Scientist: A cysteine in a helix, close to a strand, marks this site on a glycosyltransferase family 2 protein from Porphyromonas somerae.

The target sequence is: MVKSTNRMNTTKLLSIIIPAYNVAPYIGKCLDSCLNQDIPHEHYEIIVVDDGSKDDTALVVKQYCNEYPNISYHYQETVAHSSLGVLV

The starting nanobody, numbered sequentially, is: QVKLQESGGGLVQPGESLTLSCAVSVRGESIKTMGWYRQAPGKQREMVASITDGGSTKYLDSVKGRFTVSRDNTKNTVKLQMNSLKPEDTAIYYCNAIVESEYTVTHYWGQGTQVTVSS

Folding the sequences together gives this model.
């Protein structure tokens, strides 16, 4: 009998998606709250989507990525194809 | 695209040594931190050792002095030398890499290799 994979690494109970724009002063507390779940970290993920921040948002989030393997960081520039502009 | 392949697990007696190895394949991405996590049955996954691209290391307190992590940045290989193994070190050991591209920072995981320390 061969079990070729540990499905826990690919199976998540919850994905928390955090849109972020110029939130360096706040994102740390937000991530702390998301990490304080009564679920083992390997069973959920936290995905920060940085919508083109110009402050230290990326720096703060990347520090968390280094410490917590269930956190990932994704950068995208704000797309001005609509008339709405940058969201806050 | 990012692939991690572990080797070196097995069954050993207390006090013996094992070396785990993991090769990380990337396509131009930067491998910031490589390391090892472990998970014993019924326990949460825990960090065992990590090493940055600059050579800075971290260790779980219970393995400090017994385990040594190293990396070869030319081959993108991380190794864990495990000396003085104890039954409490029995677990599945997972290779982990923090991979940074222009737009992302993501953890990637190997499939795990079993280490069993019997008495």

How do they meet?

Colleague: Binder CDR3 residues 103 to 106 follow the target's strand from Y75 to S72, while V105 and H107 reach that cysteine, C65. The binder's framework covers target P40, E42 and P69. All structures and outcomes here are computed by a prediction model, not measured.

Scientist: What do V105Q and H107I do in the binder?

Colleague: They underperform in silico. The parent, meaning the best design so far, packs V105 against target K62, C65 and Y73, and hydrogen bonds H107 to the C65 backbone. The variant has no reliable pose, and either substitution could be responsible.

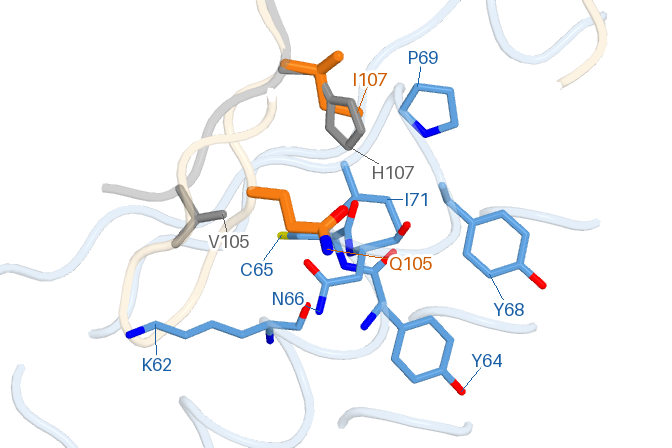
V105Q and H107I overlaid on the parent's pose near target K62, C65 and P69, with old side chains gray, new ones orange and target residues blue. Throughout, dashed lines are the polar contacts of just the one model drawn; the text counts only contacts that most of the models share.

Scientist: And E100W with Y103L?

Colleague: Binding is less likely, by the model. Binder E100 has a salt bridge to target K62, and Y103 lies against target Y75. Tryptophan cannot keep that charge pairing, but the placement becomes uncertain and the effects are inseparable.

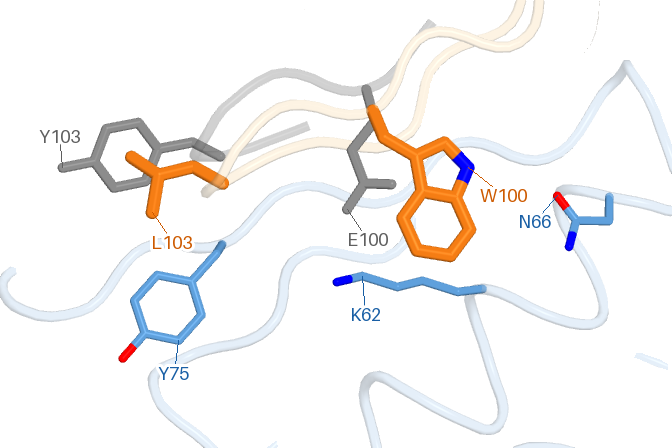
E100W and Y103L with target K62, N66 and Y75.

Scientist: What about I98V with Y103K?

Colleague: The pair roughly ties with the parent in silico, so the parent stays. Valine only grazes target N66, where isoleucine packs. Lysine retains the packing and backbone hydrogen bond with target Y75, suggesting that position 103 needs no ring.

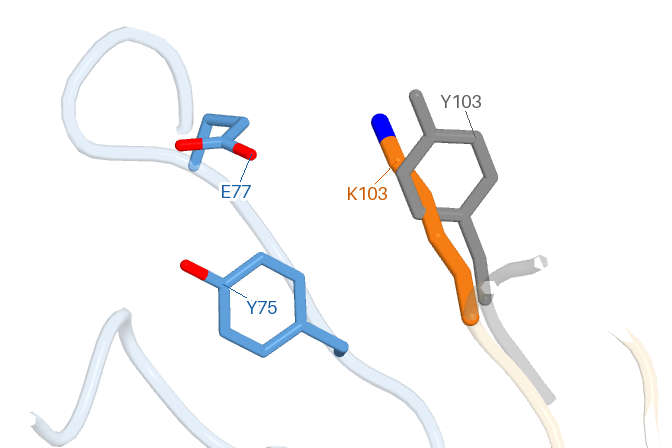
Y103K beside target Y75 and E77.

Scientist: Suppose the substitution is V105S alone.

Colleague: It underperforms in silico, and the model cannot settle on a pose. Small, polar serine probably offers too little surface to replace valine against target K62, C65 and Y73.

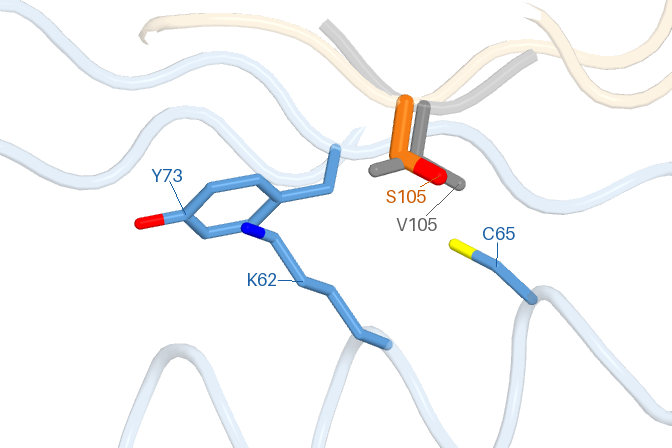
V105S with target K62, C65 and Y73.

Scientist: How does H107F fare?

Colleague: By the model, it is far less likely to bind. No dependable pose emerges. Phenylalanine could plausibly pack on target P69, but its ring cannot donate histidine's hydrogen bond to the C65 backbone, which may explain the drop.

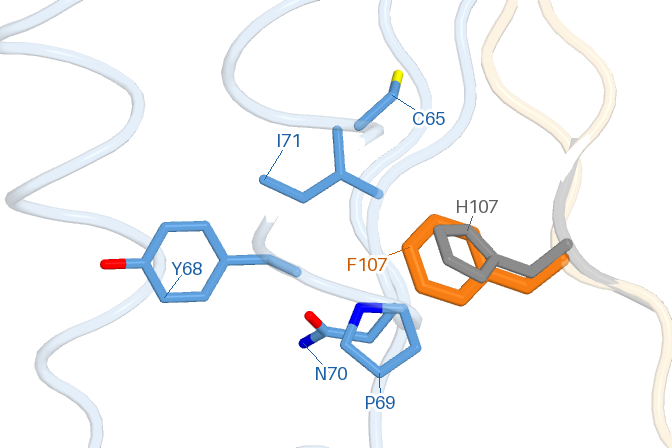
H107F overlaid on the parent's pose near target C65 and P69.

Scientist: And T106P?

Colleague: It underperforms by a wide margin in silico. Threonine rests on target S72, whereas the variant has no convincing placement. Proline restricts the backbone and lacks an amide hydrogen, so it may distort the stretch that pairs with the target's strand.

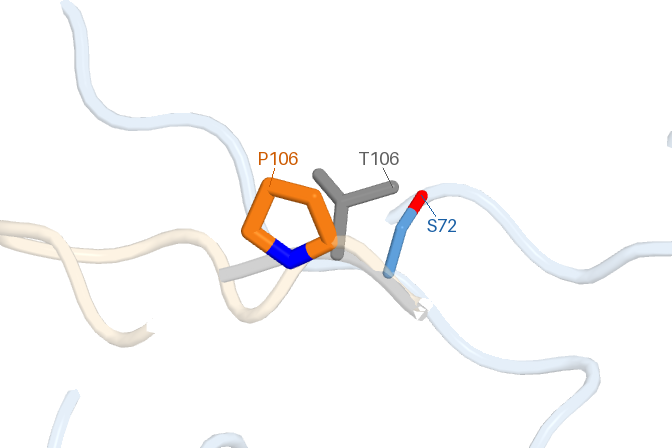
T106P beside target S72.

Scientist: What happens in the trial of I98S?

Colleague: It outperforms the parent in silico and replaces it. Serine hardly reaches target N66, against which isoleucine packs, and the pose shifts. The contacts do not explain the gain.

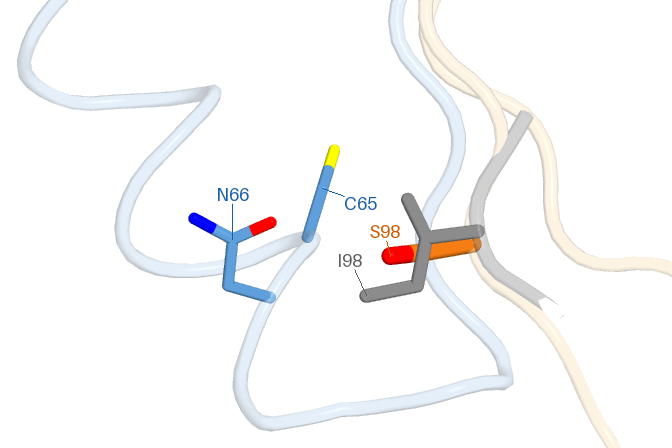
I98S near target C65 and N66.

Scientist: What about K32Y in CDR1 with K58N in CDR2?

Colleague: That design is much less likely to bind, by the model, and has no clear pose. In this parent, K32 only brushes target N66, and K58 target E67. Losing positive charge near the glutamate might matter, but such faint contacts leave the cause open.

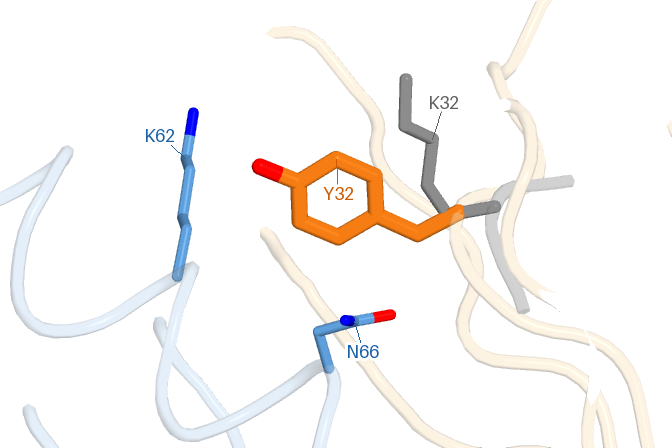
K32Y near target K62 and N66.

Scientist: And S101T with T106I?

Colleague: Together they underperform in silico. Neither residue at 101 holds a steady contact. T106 skims target N6, S72 and H74, while I106 packs on L14 in a shifted pose. A new hydrophobic contact need not mean a better interface.

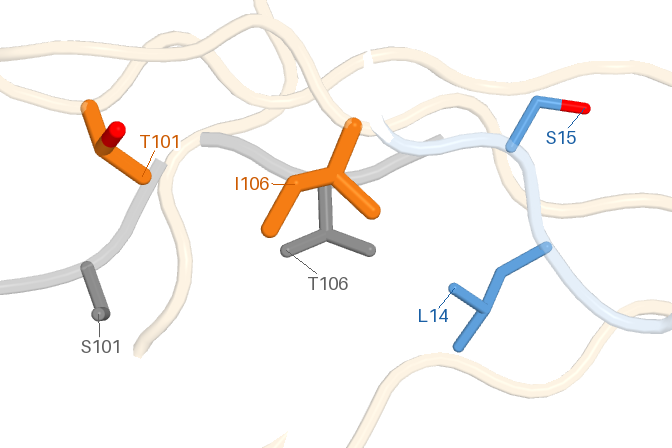
S101T and T106I near target L14 and S15, with the old binder overlaid on the new pose.

Scientist: How about V105M with Y108F?

Colleague: The model makes this pair more likely to bind, and both carry forward. Methionine keeps valine's packing on target K62 and C65 and its backbone bond to Y73. F108 gives up tyrosine's contacts with target T5 and N6. Elsewhere, binder T33 gains a hydrogen bond to N66, and T106 settles on S72. Neither substitution can take sole credit.

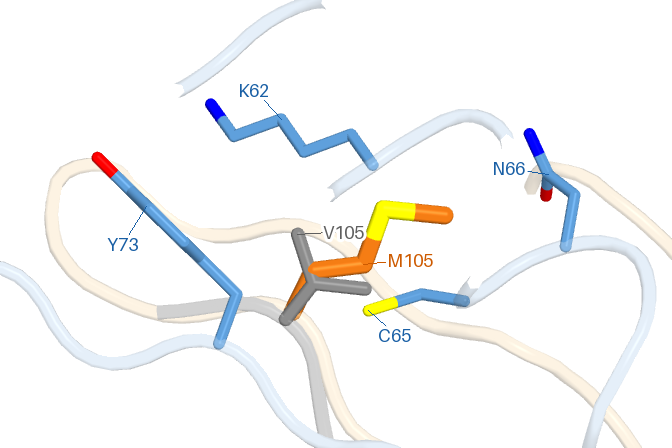
V105M with target K62, C65, N66 and Y73.

Scientist: What does M105W do?

Colleague: Tryptophan underperforms methionine in silico. It keeps the old contacts and adds packing on target N66, but the pose moves. Binder H107 gains a hydrogen bond to the target's Y68 backbone, while E100 loses its packing on K62. The double ring may be too bulky to fit without displacing the binder.

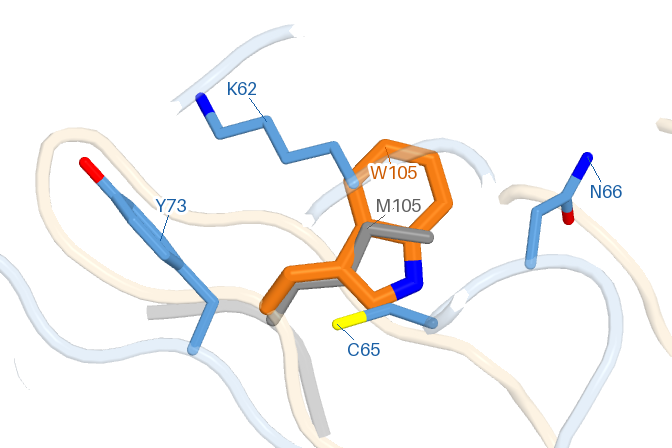
M105W with target K62, C65, N66 and Y73.

Scientist: And K32L with T33K?

Colleague: Predicted binding is about unchanged, so neither is kept. Position 32 still only grazes target N66. K33 trades threonine's hydrogen bond to N66 for one to its backbone, packs against it and forms a salt bridge with target E67. Binder T106 loses its packing on S72, perhaps offsetting those gains.

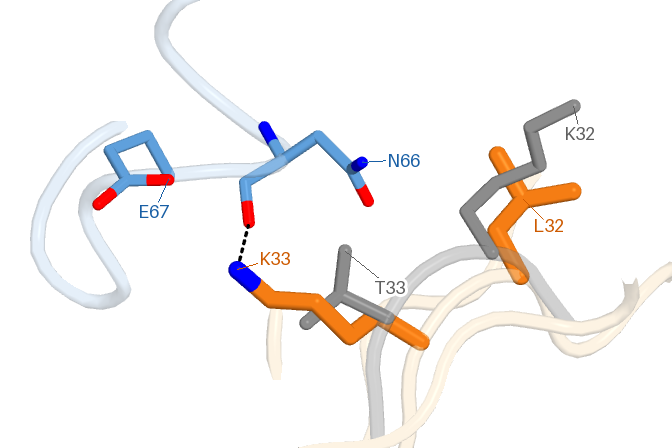
K32L and T33K near target N66 and E67.

Scientist: What comes of S98L?

Colleague: It outperforms in silico and becomes the parent. Serine, which in the current parent hydrogen bonds to target N66, gives way to leucine packing on C65 and N66. That cover may outweigh the lost T33 bond to N66 and E100 packing on K62. Hydrophobicity alone is no rule, though, since serine beats isoleucine in the earlier background.

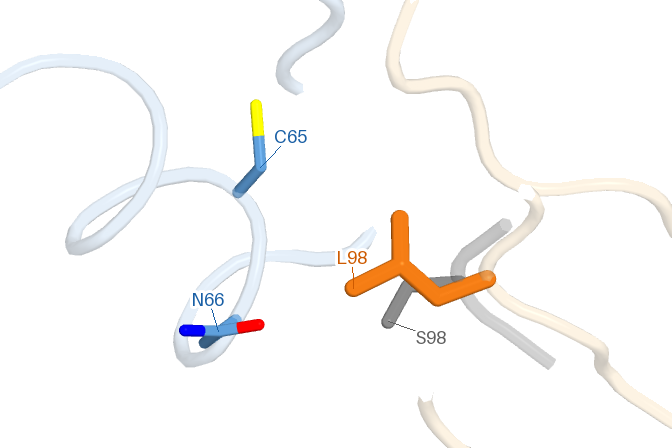
S98L beside target C65 and N66.

Scientist: And M105Y with T106Q?

Colleague: The pair is more likely to bind, by the model, and is kept. Tyrosine preserves methionine's contacts, adds packing on target Y73 and hydrogen bonds to N66. Glutamine rests on S72 just as threonine does. A ring with a polar tip seems to suit this spot, although glutamine may contribute too.

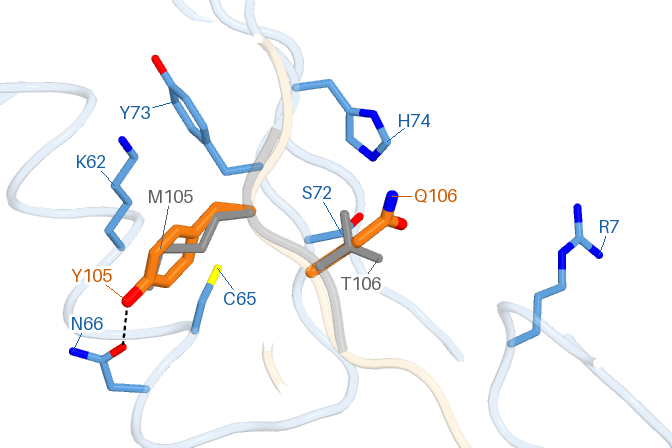
M105Y and T106Q with target K62, C65, N66, S72 and Y73.

Scientist: What about T104I with Y105F?

Colleague: In silico, they underperform. Phenylalanine retains the packing but has no hydroxyl to bond with target N66. Isoleucine only brushes Y73 and H74, whereas threonine packs on H74, and binder Y103 loses its packing on Y75. Any of these losses could matter.

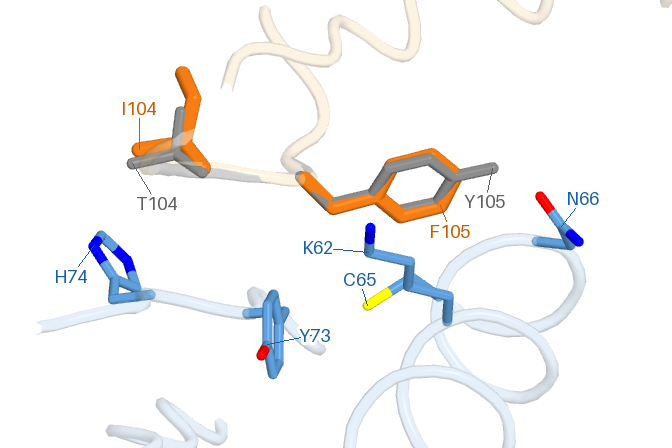
T104I and Y105F with target C65, N66, Y73 and H74.

Scientist: How does Y105D compare?

Colleague: Aspartate is less likely to bind, by the model. The backbone bond to target Y73 and packing on K62 survive, but packing on C65 and Y73 and the N66 bond disappear. No salt bridge to K62 forms, so the short, charged side chain apparently offers little in return.

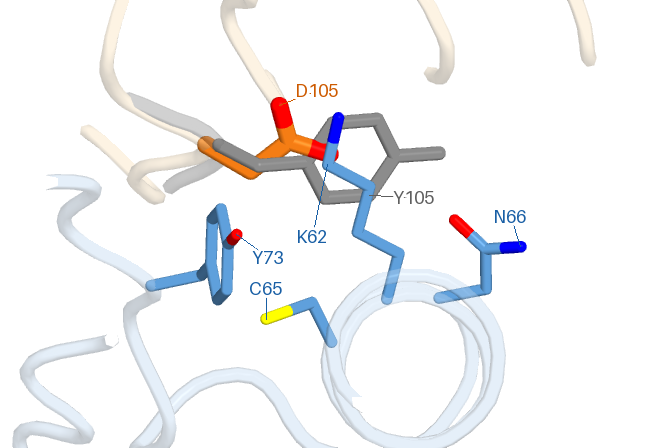
Y105D with target K62, C65, N66 and Y73.

Scientist: And T104N with Y105H?

Colleague: This variant underperforms heavily in silico. Asparagine keeps the packing on target H74 and adds a hydrogen bond to it. Histidine packs where tyrosine does but misses the N66 bond. That loss may contribute, though the contacts hardly account for so large a drop.

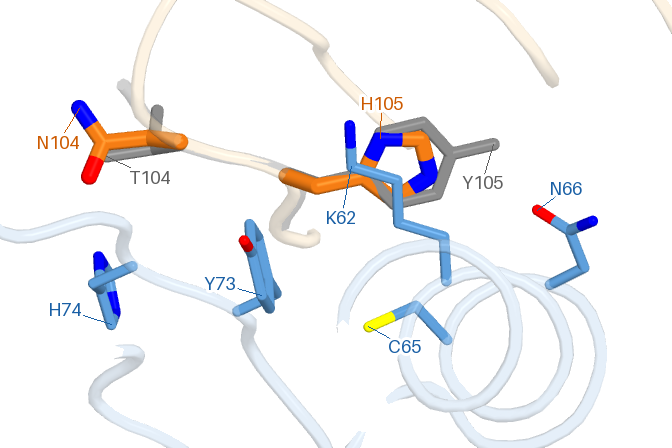
T104N and Y105H with target C65, N66, Y73 and H74.

Scientist: Which design is best overall?

Colleague: The one carrying I98L, V105Y, T106Q and Y108F. It far outperforms the start in silico, with a confidently predicted interface.

Its sequence is: QVKLQESGGGLVQPGESLTLSCAVSVRGESIKTMGWYRQAPGKQREMVASITDGGSTKYLDSVKGRFTVSRDNTKNTVKLQMNSLKPEDTAIYYCNALVESEYTYQHFWGQGTQVTVSS

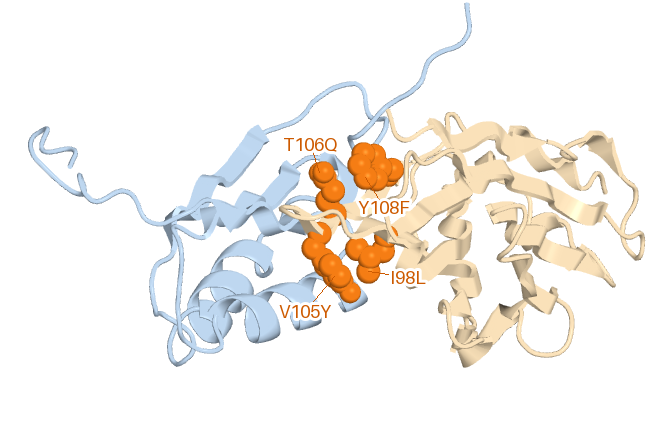
The whole final complex, with the target pale blue, the binder pale orange and side chains that differ from the start as orange spheres.

Scientist: So what does this target want from a binder?

Colleague: The predictions favor a CDR3 that pairs its backbone with target Y73 and Y75 while covering the neighboring helix. At binder position 105 they favor tyrosine, which packs on K62, C65 and Y73 and hydrogen bonds to N66. Serine, aspartate and tryptophan each lose to their parent there. Leucine at 98 covers N66, and histidine at 107 supplies a hydrogen bond to the C65 backbone.

Along the strand, the favored design has binder T104 on target H74 and Q106 on S72, while 103 appears to tolerate lysine. Binder E100 and K58 pair with the opposite charges of target K62 and E67, though neither is tested alone. In the framework, Y37 and W109 pack on target P69, Q44 rests on P40, and R45 hydrogen bonds to N9 and E42. The clearest single substitutions to avoid, by the model, are proline at 106 and phenylalanine at 107.